The target is RelE, the toxin of a bacterial addiction module. The site is a mostly helical surface, bordered by a strand and loops, that offers both hydrophobic and polar side chains to an antibody Fv.

Target sequence: MPTWKVELIPEAQNDFSSLDGSVRKRVLKQLVKLEQNPNCGDPLGNKAGINLEGYFKLYADKKRIRIIYEEVVDIIKVIAIDKREDMEVYRIALKRILSMKQD

Starting Fv: VH: QVQLVQSGAEVKKPGASVKVSCKASGYTFTDYLINWMRQAPGQGLEWMGWIRPKGGTTKYADKFQGRVTFTLDTSISTAYMELSRLRSDDTAVYYCARLVYTRYGFKSYWGQGTLVTVSS VL: DVVMTQSPLSLPVTLGQPASISCRSSQSPLSELYYLYYHWYLQKPGQSPQLLIYKVSNRASGVPDRFSGSGSGTDFTLKISRVEAEDVGVYYCMQDIFEPLTFGQGTKLEIK

Predicted structure:
């Protein structure tokens, strides 16, 4: 079976460490699913000045948590893991994406 | 240079409370959690919980729930840990720490520790 | 709670000889993602804990290459190829994957 390597950017590793313990377990289970199927998330687009085309979201913890990621060949790069408001997680993800491209 | 500087040693009687301060410098205080740990004499490290400076949310380890309170003063980049109804087995060195993942690896910054002695 | 079990708890070593410390996690990993959150600390006498190895096998900045870490399943190992006098202290493994964050009991390394 093909498998993908899931990688968390440092900011996403910190996001994970900020979650409550039971939420962490649920998030980890979803990240493990991405190792087998990167298509289980929903594609994102350009909405209200937040352009996330080419990125995906995956829900965890009964849709309370959003995992924002992209697929680069055989690597799944997790950009953000956030419990908060819909628009806030997307703004945070875009800020991180833009910072990475400047590096 | 990231630095966490804690308040000085304290001697308390059983039943009293103690409040330890942790002043942060060298980074944006509101960006990262502050963890609290303690270490009884001759013993290992024990996690007490964390506070998120942005928004002020807290998590307390079950053992300390109801006795510990984490607070902040963001104007002076300082976190506080208050432990109430002290017992002799609360004698320990108390640490604040910033645990963060960076593109240069995992970074672990600890305060110098604050000895709290509880004796009758 | 995730229990981190270290062995040995006391480790007298002759100067210049190798040393090895084991740590076992009560949490079975579902993937290698779990290893992002396992670390080793050294607490030298009278000091705060200092990060030694992060993410199972990566040396922290300034840590000599005589230190190495590895892990498989629930078992993690810290090795020192040649013990030096400055290596004296208490070694802790730590997990930051589930709350509460937990440390091993500590391994006190001494020169005999």
């Amino acid at each position: 079976m093909p498998t993908w390597k899931v990688e968390l950017i440092p900011e996403a590793q910190n996001d994970f460490s900020s979650l409550d313990g039971s939420v962490r377990k649920r998030v980890l289970k979803q990240l493990v699913k991405l190792e087998q199927n990167p298509n289980c998330g929903d594609p994102l687009g350009n909405k209200a000045g937040i352009n996330l085309e080419g990125y995906f979201k995956l829900y965890a913890d009964k849709k309370r948590i959003r995992i924002i990621y992209e697929e680069v060949v055989d690597i799944i790069k997790v950009i953000a893991i956030d419990k908060r408001e819909d628009m806030e997680v997307y703004r945070i993800a875009l800020k991180r994406i833009l910072s990475m491209k400047q590096d | 240079q990231v630095q966490l500087v804690q308040s000085g040693a304290e001697v308390k009687k059983p039943g009293a409370s103690v409040k330890v301060s942790c002043k942060a410098s060298g980074y944006t205080f509101t960006d990262y959690l502050i963890n609290w740990m303690r270490q009884a004499p001759g013993q290992g490290l024990e996690w007490m919980g964390w506070i998120r400076p942005k928004g002020g949310t807290t998590k307390y380890a079950d053992k300390f729930q109801g006795r510990v309170t984490f607070t902040l003063d963001t104007s002076i980049s300082t976190a506080y840990m208050e432990l109430s109804r002290l017992r002799s087995d609360d004698t320990a060195v108390y640490y604040c720490a910033r645990l963060v993942y960076t593109r240069y690896g995992f970074k672990s910054y600890w305060g110098q520790g604050t000895l709290v002695t509880v004796s009758s | 709670d995730v229990v981190m079990t270290q062995s040995p708890l006391s480790l007298p070593v002759t100067l210049g000889q190798p040393a090895s410390i084991s740590c076992r996690s009560s949490q079975s990993p579902l993937s290698e993602l779990y290893y992002l959150y396992y670390h080793w600390y050294l607490q030298k006498p009278g000091q705060s804990p200092q990060l030694l190895i992060y993410k199972v096998s990566n040396r922290a900045s300034g840590v000599p290459d005589r230190f190495s870490g590895s892990g498989s399943g629930t078992d993690f190992t810290l090795k020192i190829s040649r013990v030096e006098a400055e290596d004296v202290g208490v070694y802790y493994c730590m997990q930051d994957i589930f709350e509460p964050l937990t440390f091993g009991q500590g391994t006190k390394l001494e020169i005999k």

Numbering is sequential along each chain and follows no antibody scheme. Binder residues are marked VH or VL, and unmarked residues belong to the target. All structures and outcomes here are a model's predictions, and none is an experimental measurement.

In the starting design, the VH loops meet the target at P10, Q13, N14, S18 and D103. The VL loops cover a hydrophobic patch formed by V6, F16, L28 and L31, and make polar contacts with Q13, S17, R24 and E35.

## Design 1: VH Y101R+R103Q

In CDR-H3, VH Y101 rests against P10, Q13 and N14, with a backbone hydrogen bond to N14, while VH R103 forms a salt bridge with target D103. With arginine and glutamine in their places, the design ranks far worse than the start. No reliable binding pose emerges. Loss of the aromatic packing is a plausible cause, but the two mutations cannot be separated.

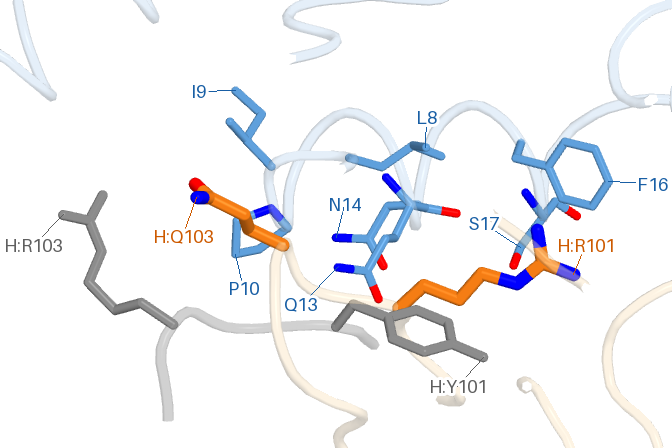
VH Y101R+R103Q overlaid on the starting pose near P10, Q13 and N14, with old side chains gray, new ones orange and target residues blue. Each close-up shows one of several predicted models, with close polar atoms joined by dashes; only those that persist from model to model count as bonds in the text.

## Design 2: VH Y101H+R103I

Histidine now replaces the tyrosine lying on P10, Q13 and N14, and isoleucine replaces the arginine paired with target D103. The predicted effect is strongly negative, and the placement of the Fv is uncertain. A smaller, more polar ring may be a poor substitute for tyrosine, although the lost charge could also matter.

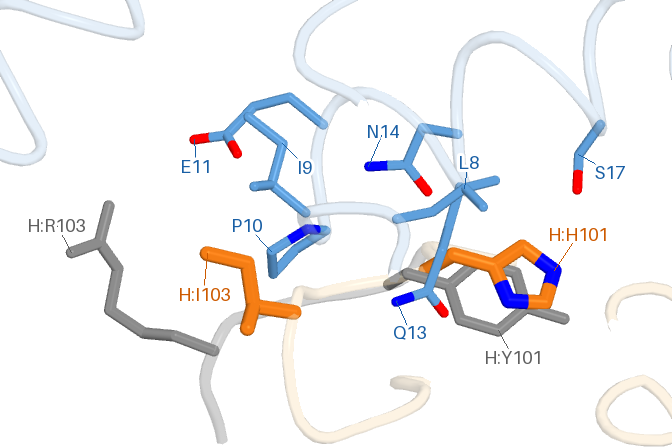
VH Y101H+R103I overlaid on the starting pose beside P10, Q13 and N14.

## Design 3: VH V100N + VL K55D

VH V100, which only grazes N14, becomes asparagine, and VL K55, which hydrogen-bonds to Q13 from CDR-L2, becomes aspartate. The pair scores far below the start and yields no dependable structure. Aspartate is shorter than lysine and opposite in charge, so it may fail to engage Q13, but its share of the loss is unknown.

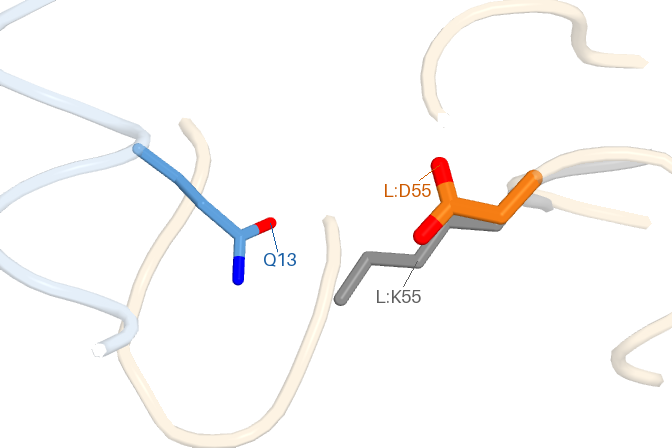
VL K55D overlaid on the starting pose next to Q13.

## Design 4: VH L33S + VL S31H

Serine replaces VH L33, which lies against S18 in CDR-H1, and histidine replaces VL S31, which hydrogen-bonds to E35 from CDR-L1. This design is expected to be a much weaker binder than the start. Its contacts cannot be assigned with confidence. Lost packing at S18 and crowding near E35 are both possible explanations.

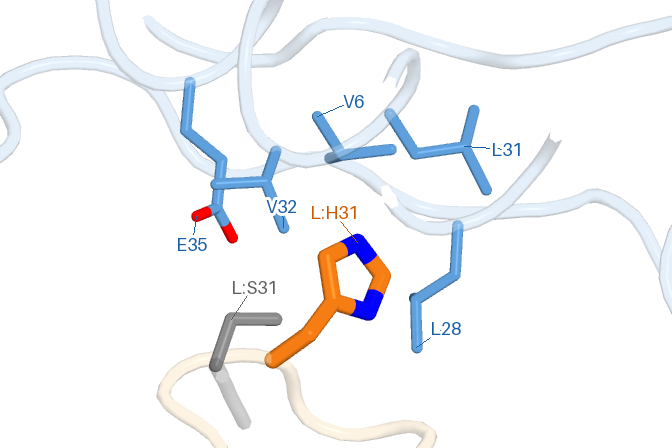
VL S31H with target L31, V32 and E35.

## Design 5: VH L33F

The leucine against S18 is now changed alone, to phenylalanine. The mutation is predicted to destabilize the complex severely, leaving no well-defined pose. A rigid aromatic ring is probably too bulky this close to the target helix.

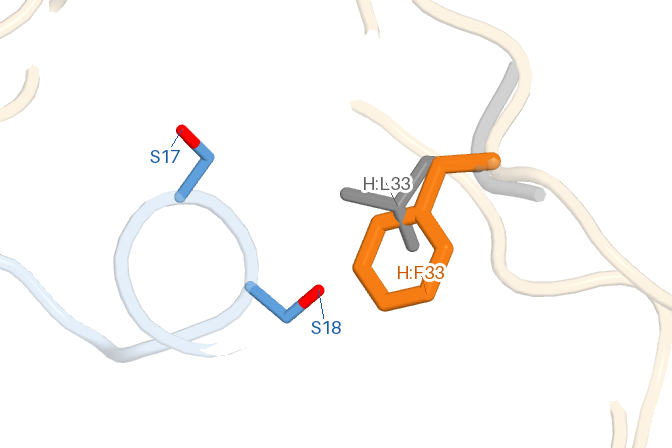
VH L33F overlaid on the starting pose beside S17 and S18.

## Design 6: VH V100N

This design isolates the asparagine substitution at VH V100, the valine at the edge of N14. It ranks far worse than the start, again without a trustworthy pose. So slight a contact does not explain the result, and the valine may instead support the shape of CDR-H3. This mutation could account for design 3 without any harm from VL K55D.

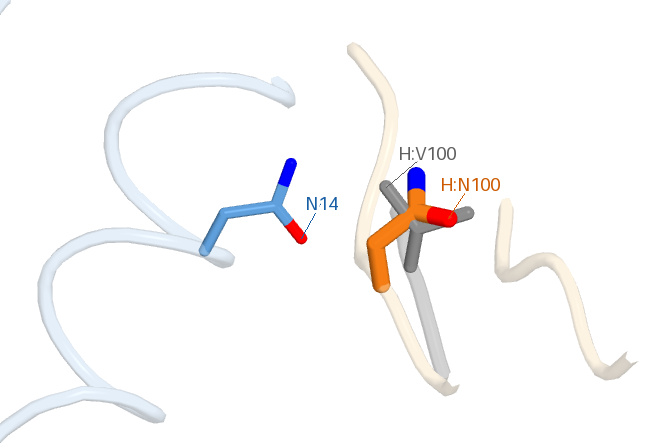
VH V100N overlaid on the starting pose near N14.

## Design 7: VL L33Y

VL L33, in CDR-L1, sits against the hydrophobic side chains of V6 and L31. With tyrosine here, the design scores below the start. The modelled arrangement is unreliable, but a large ring with a polar tip plausibly suits this patch less well than leucine does.

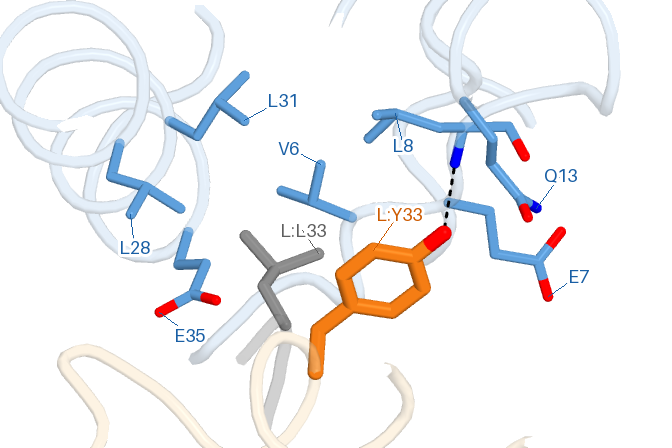
VL L33Y among target V6, L8, L28 and L31.

## Design 8: VL Y37W

VL Y37, further along CDR-L1, contacts F16 and is replaced by tryptophan. The design ranks far better than the start. The indole reaches L8, Q13 and L28 as well as F16. Nearby, VL L30 gains packing against V32, and VL L36 gains a backbone hydrogen bond to Q13. The larger ring appears to fill space that tyrosine leaves open and to seat the whole loop more closely. This becomes the best design so far, and VL Y37W is carried forward.

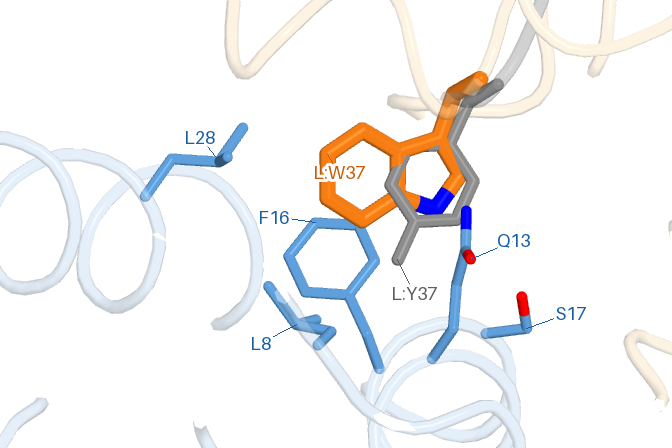
VL Y37W with target L8, Q13, F16 and L28.

## Design 9: VH R103F + VL Y34R

Phenylalanine replaces VH R103, the partner of target D103, while arginine replaces VL Y34, which leans on L28. Relative to design 8, the predicted effect is large and negative. No pose is clear enough to interpret. Placing a charge against L28 is likely to be costly, though the VH mutation may contribute.

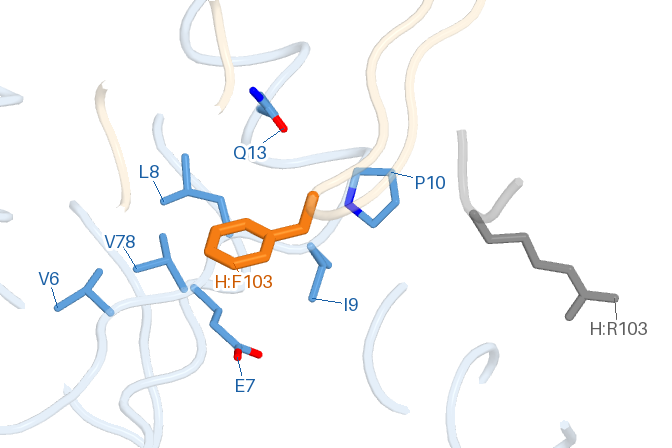
VH R103F overlaid on the pose of design 8 near L8, I9, P10 and Q13.

## Design 10: VL L33F

The leucine on V6 and L31 is exchanged for phenylalanine, a ring without tyrosine's hydroxyl. The result scores far below design 8. The ring keeps L31 but trades V6 for L8 and L28. Meanwhile, VL W37 loses L28, VL L36 loses its bond to Q13, and VH Y101 no longer packs against N14. Phenylalanine seems to compete with the tryptophan for room. Together with design 7, this suggests that aromatic bulk is the problem at this position.

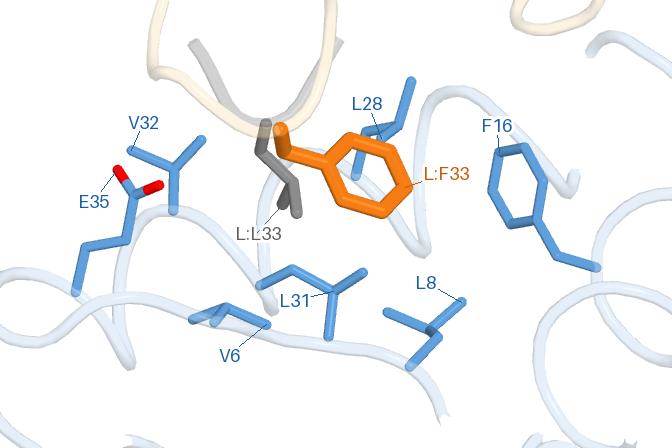
VL L33F among target V6, L8, L28 and L31.

## Design 11: VL L30Y+L101F

Two leucines become aromatic: VL L30, which contacts V32, and VL L101 in CDR-L3, which just brushes R24. The design is expected to be a weaker binder than design 8. VL F101 does pack against R24, but VL Y30 finds no consistent partner, and the bond from VL L36 to Q13 disappears. The contacts point to a disturbance of CDR-L1, although neither mutation is tested alone.

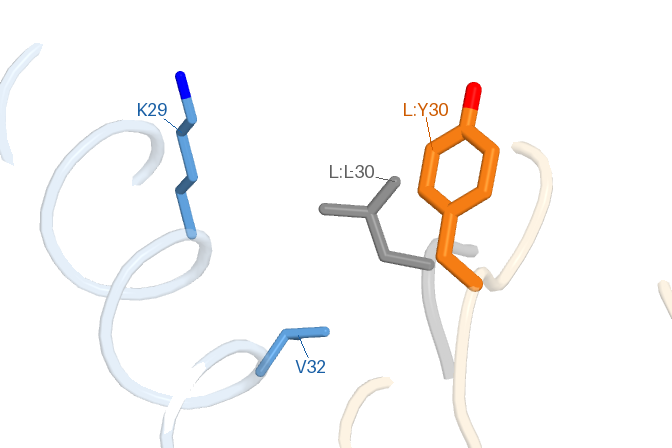
VL L30Y near target K29 and V32.

## Design 12: VL I97L+L101Y

VL I97, which touches L28 and makes a backbone hydrogen bond to R24, becomes leucine, and VL L101, at the margin of R24, becomes tyrosine. Together they are predicted to stabilize the complex relative to design 8. VL L97 keeps both contacts and adds F16, while VL Y101 hydrogen-bonds to R24. These gains may outweigh the salt bridge lost between VH R103 and target D103, but neither mutation can be credited separately. Both are carried forward in the new best design so far.

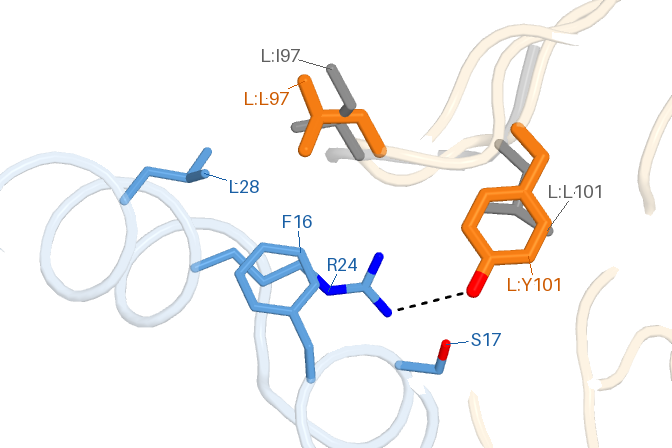
VL I97L+L101Y with target F16, S17, R24 and L28.

## Design 13: VL S31D+Y101S

Aspartate replaces VL S31 and serine replaces VL Y101, which hydrogen-bond to E35 and R24 respectively. This design ranks far worse than design 12 and has no convincing pose. Aspartate would probably repel E35, and serine is probably too short to reach R24, so either could be responsible.

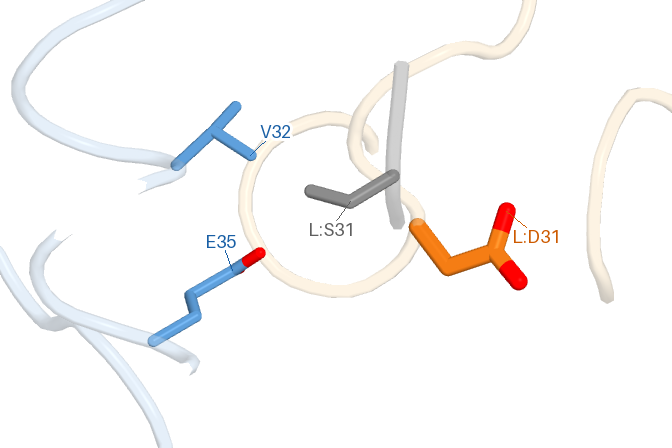
VL S31D beside target V32 and E35.

## Design 14: VL L36S

VL L36, which bonds to Q13 through its backbone, is changed to serine. The design scores about level with design 12, and the mutation is not kept. The hydrogen bond survives, and the VH R103 salt bridge returns. The tolerance is consistent with a main-chain contact that depends little on the side chain.

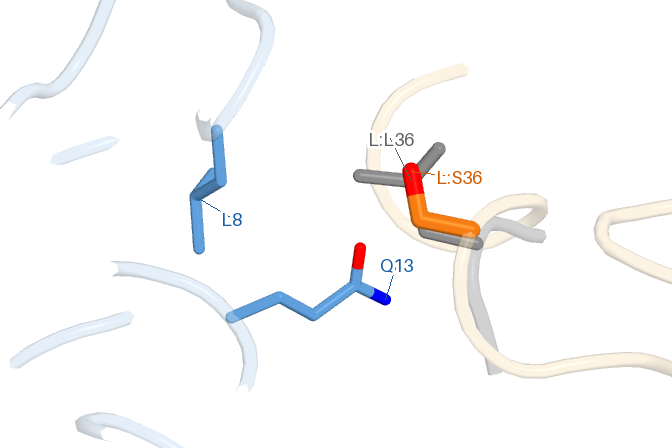
VL L36S near target L8 and Q13.

## Design 15: VL L33I+K55T

Isoleucine replaces VL L33 on V6 and L31, and threonine replaces VL K55, the hydrogen-bond partner of Q13. Against design 12, the predicted effect is negative. VL I33 keeps both contacts and adds V32, and the VH R103 salt bridge reappears, but VL T55 makes no lasting contact. Three other contacts are lost: VL L30 with V32, VL L36 with Q13, and VL W37 with L28. Threonine's shorter reach or isoleucine's branching near the backbone could each unsettle CDR-L1.

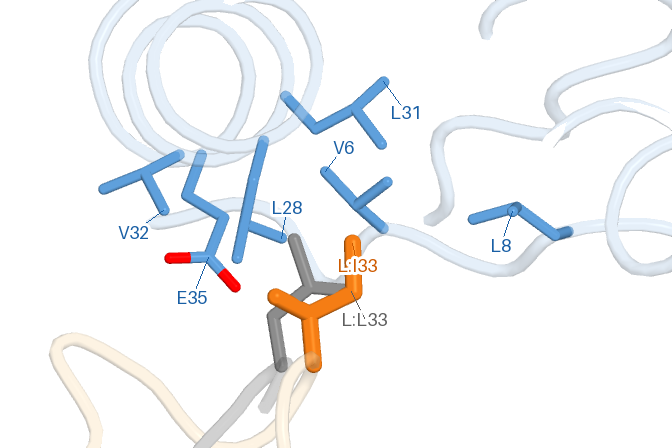
VL L33I among target V6, L31 and V32.

## Design 16: VH Y32N+R52N

Asparagine replaces both VH Y32, which skims N14 from CDR-H1, and VH R52, which hydrogen-bonds to S18 from CDR-H2. The design ranks better than design 12, and both mutations are kept. VH N32 and VH N52 make only marginal contact with N14 and S18 respectively, and the VH R103 salt bridge is restored. That bridge also returns in design 14 without benefit, so the contacts do not explain the gain.

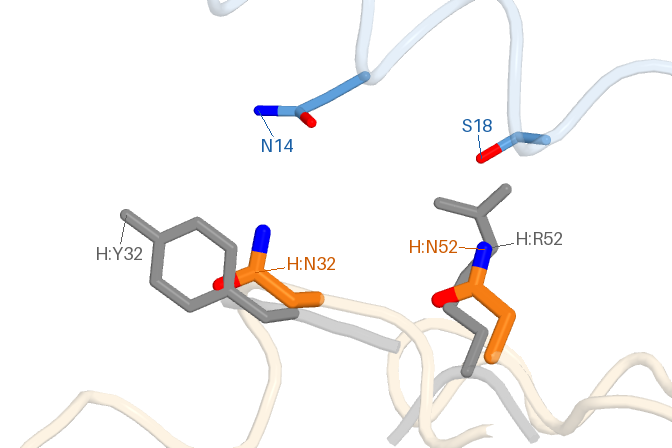
VH Y32N+R52N near target N14 and S18.

## The resulting interface

Design 16 is the best overall. It carries VH Y32N+R52N and VL Y37W+I97L+L101Y, ranks far better than the start, and has a confidently predicted interface.

Final Fv: VH: QVQLVQSGAEVKKPGASVKVSCKASGYTFTDNLINWMRQAPGQGLEWMGWINPKGGTTKYADKFQGRVTFTLDTSISTAYMELSRLRSDDTAVYYCARLVYTRYGFKSYWGQGTLVTVSS VL: DVVMTQSPLSLPVTLGQPASISCRSSQSPLSELYYLWYHWYLQKPGQSPQLLIYKVSNRASGVPDRFSGSGSGTDFTLKISRVEAEDVGVYYCMQDLFEPYTFGQGTKLEIK

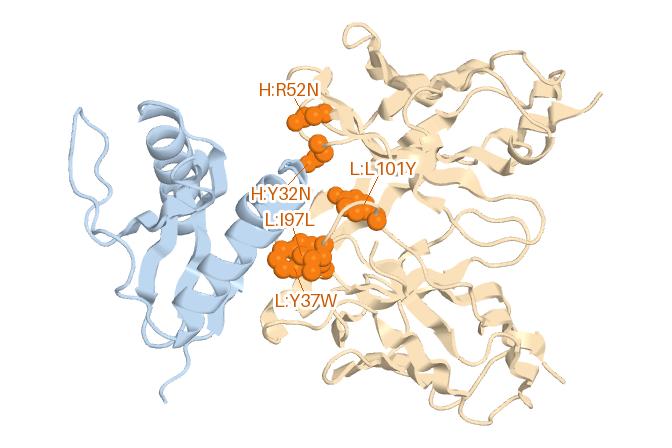
The whole final complex, with the target pale blue, the binder pale orange and side chains that differ from the start shown as orange spheres.

The predictions favor a closely fitted hydrophobic surface on VL. Its clearest element is tryptophan at VL 37, spanning L8, Q13, F16 and L28. Around it, leucines at VL 30, 33 and 97 cover V32, V6, L31, F16 and L28, and the aromatic VL Y34 and VL F98 also rest on L28.

Polar partners surround this core in the favored design. Target R24 receives a salt bridge from VL E99, a hydrogen bond from VL Y101 and backbone bonds from VL D96 and VL L97. The small VL S31 meets E35, while VL K55 and the backbone at VL 36, where serine is tolerated, engage Q13. On VH, the predictions favor retaining tyrosine at 101 over P10, Q13 and N14, along with valine at 100 and leucine at 33. The VH R103 salt bridge comes and goes without tracking the ranking.

Single mutations argue against aromatic rings at VL 33, phenylalanine at VH 33 and asparagine at VH 100. With less certainty, paired mutations argue against an acid facing E35, a charge against L28, and short side chains where long ones reach Q13 and R24.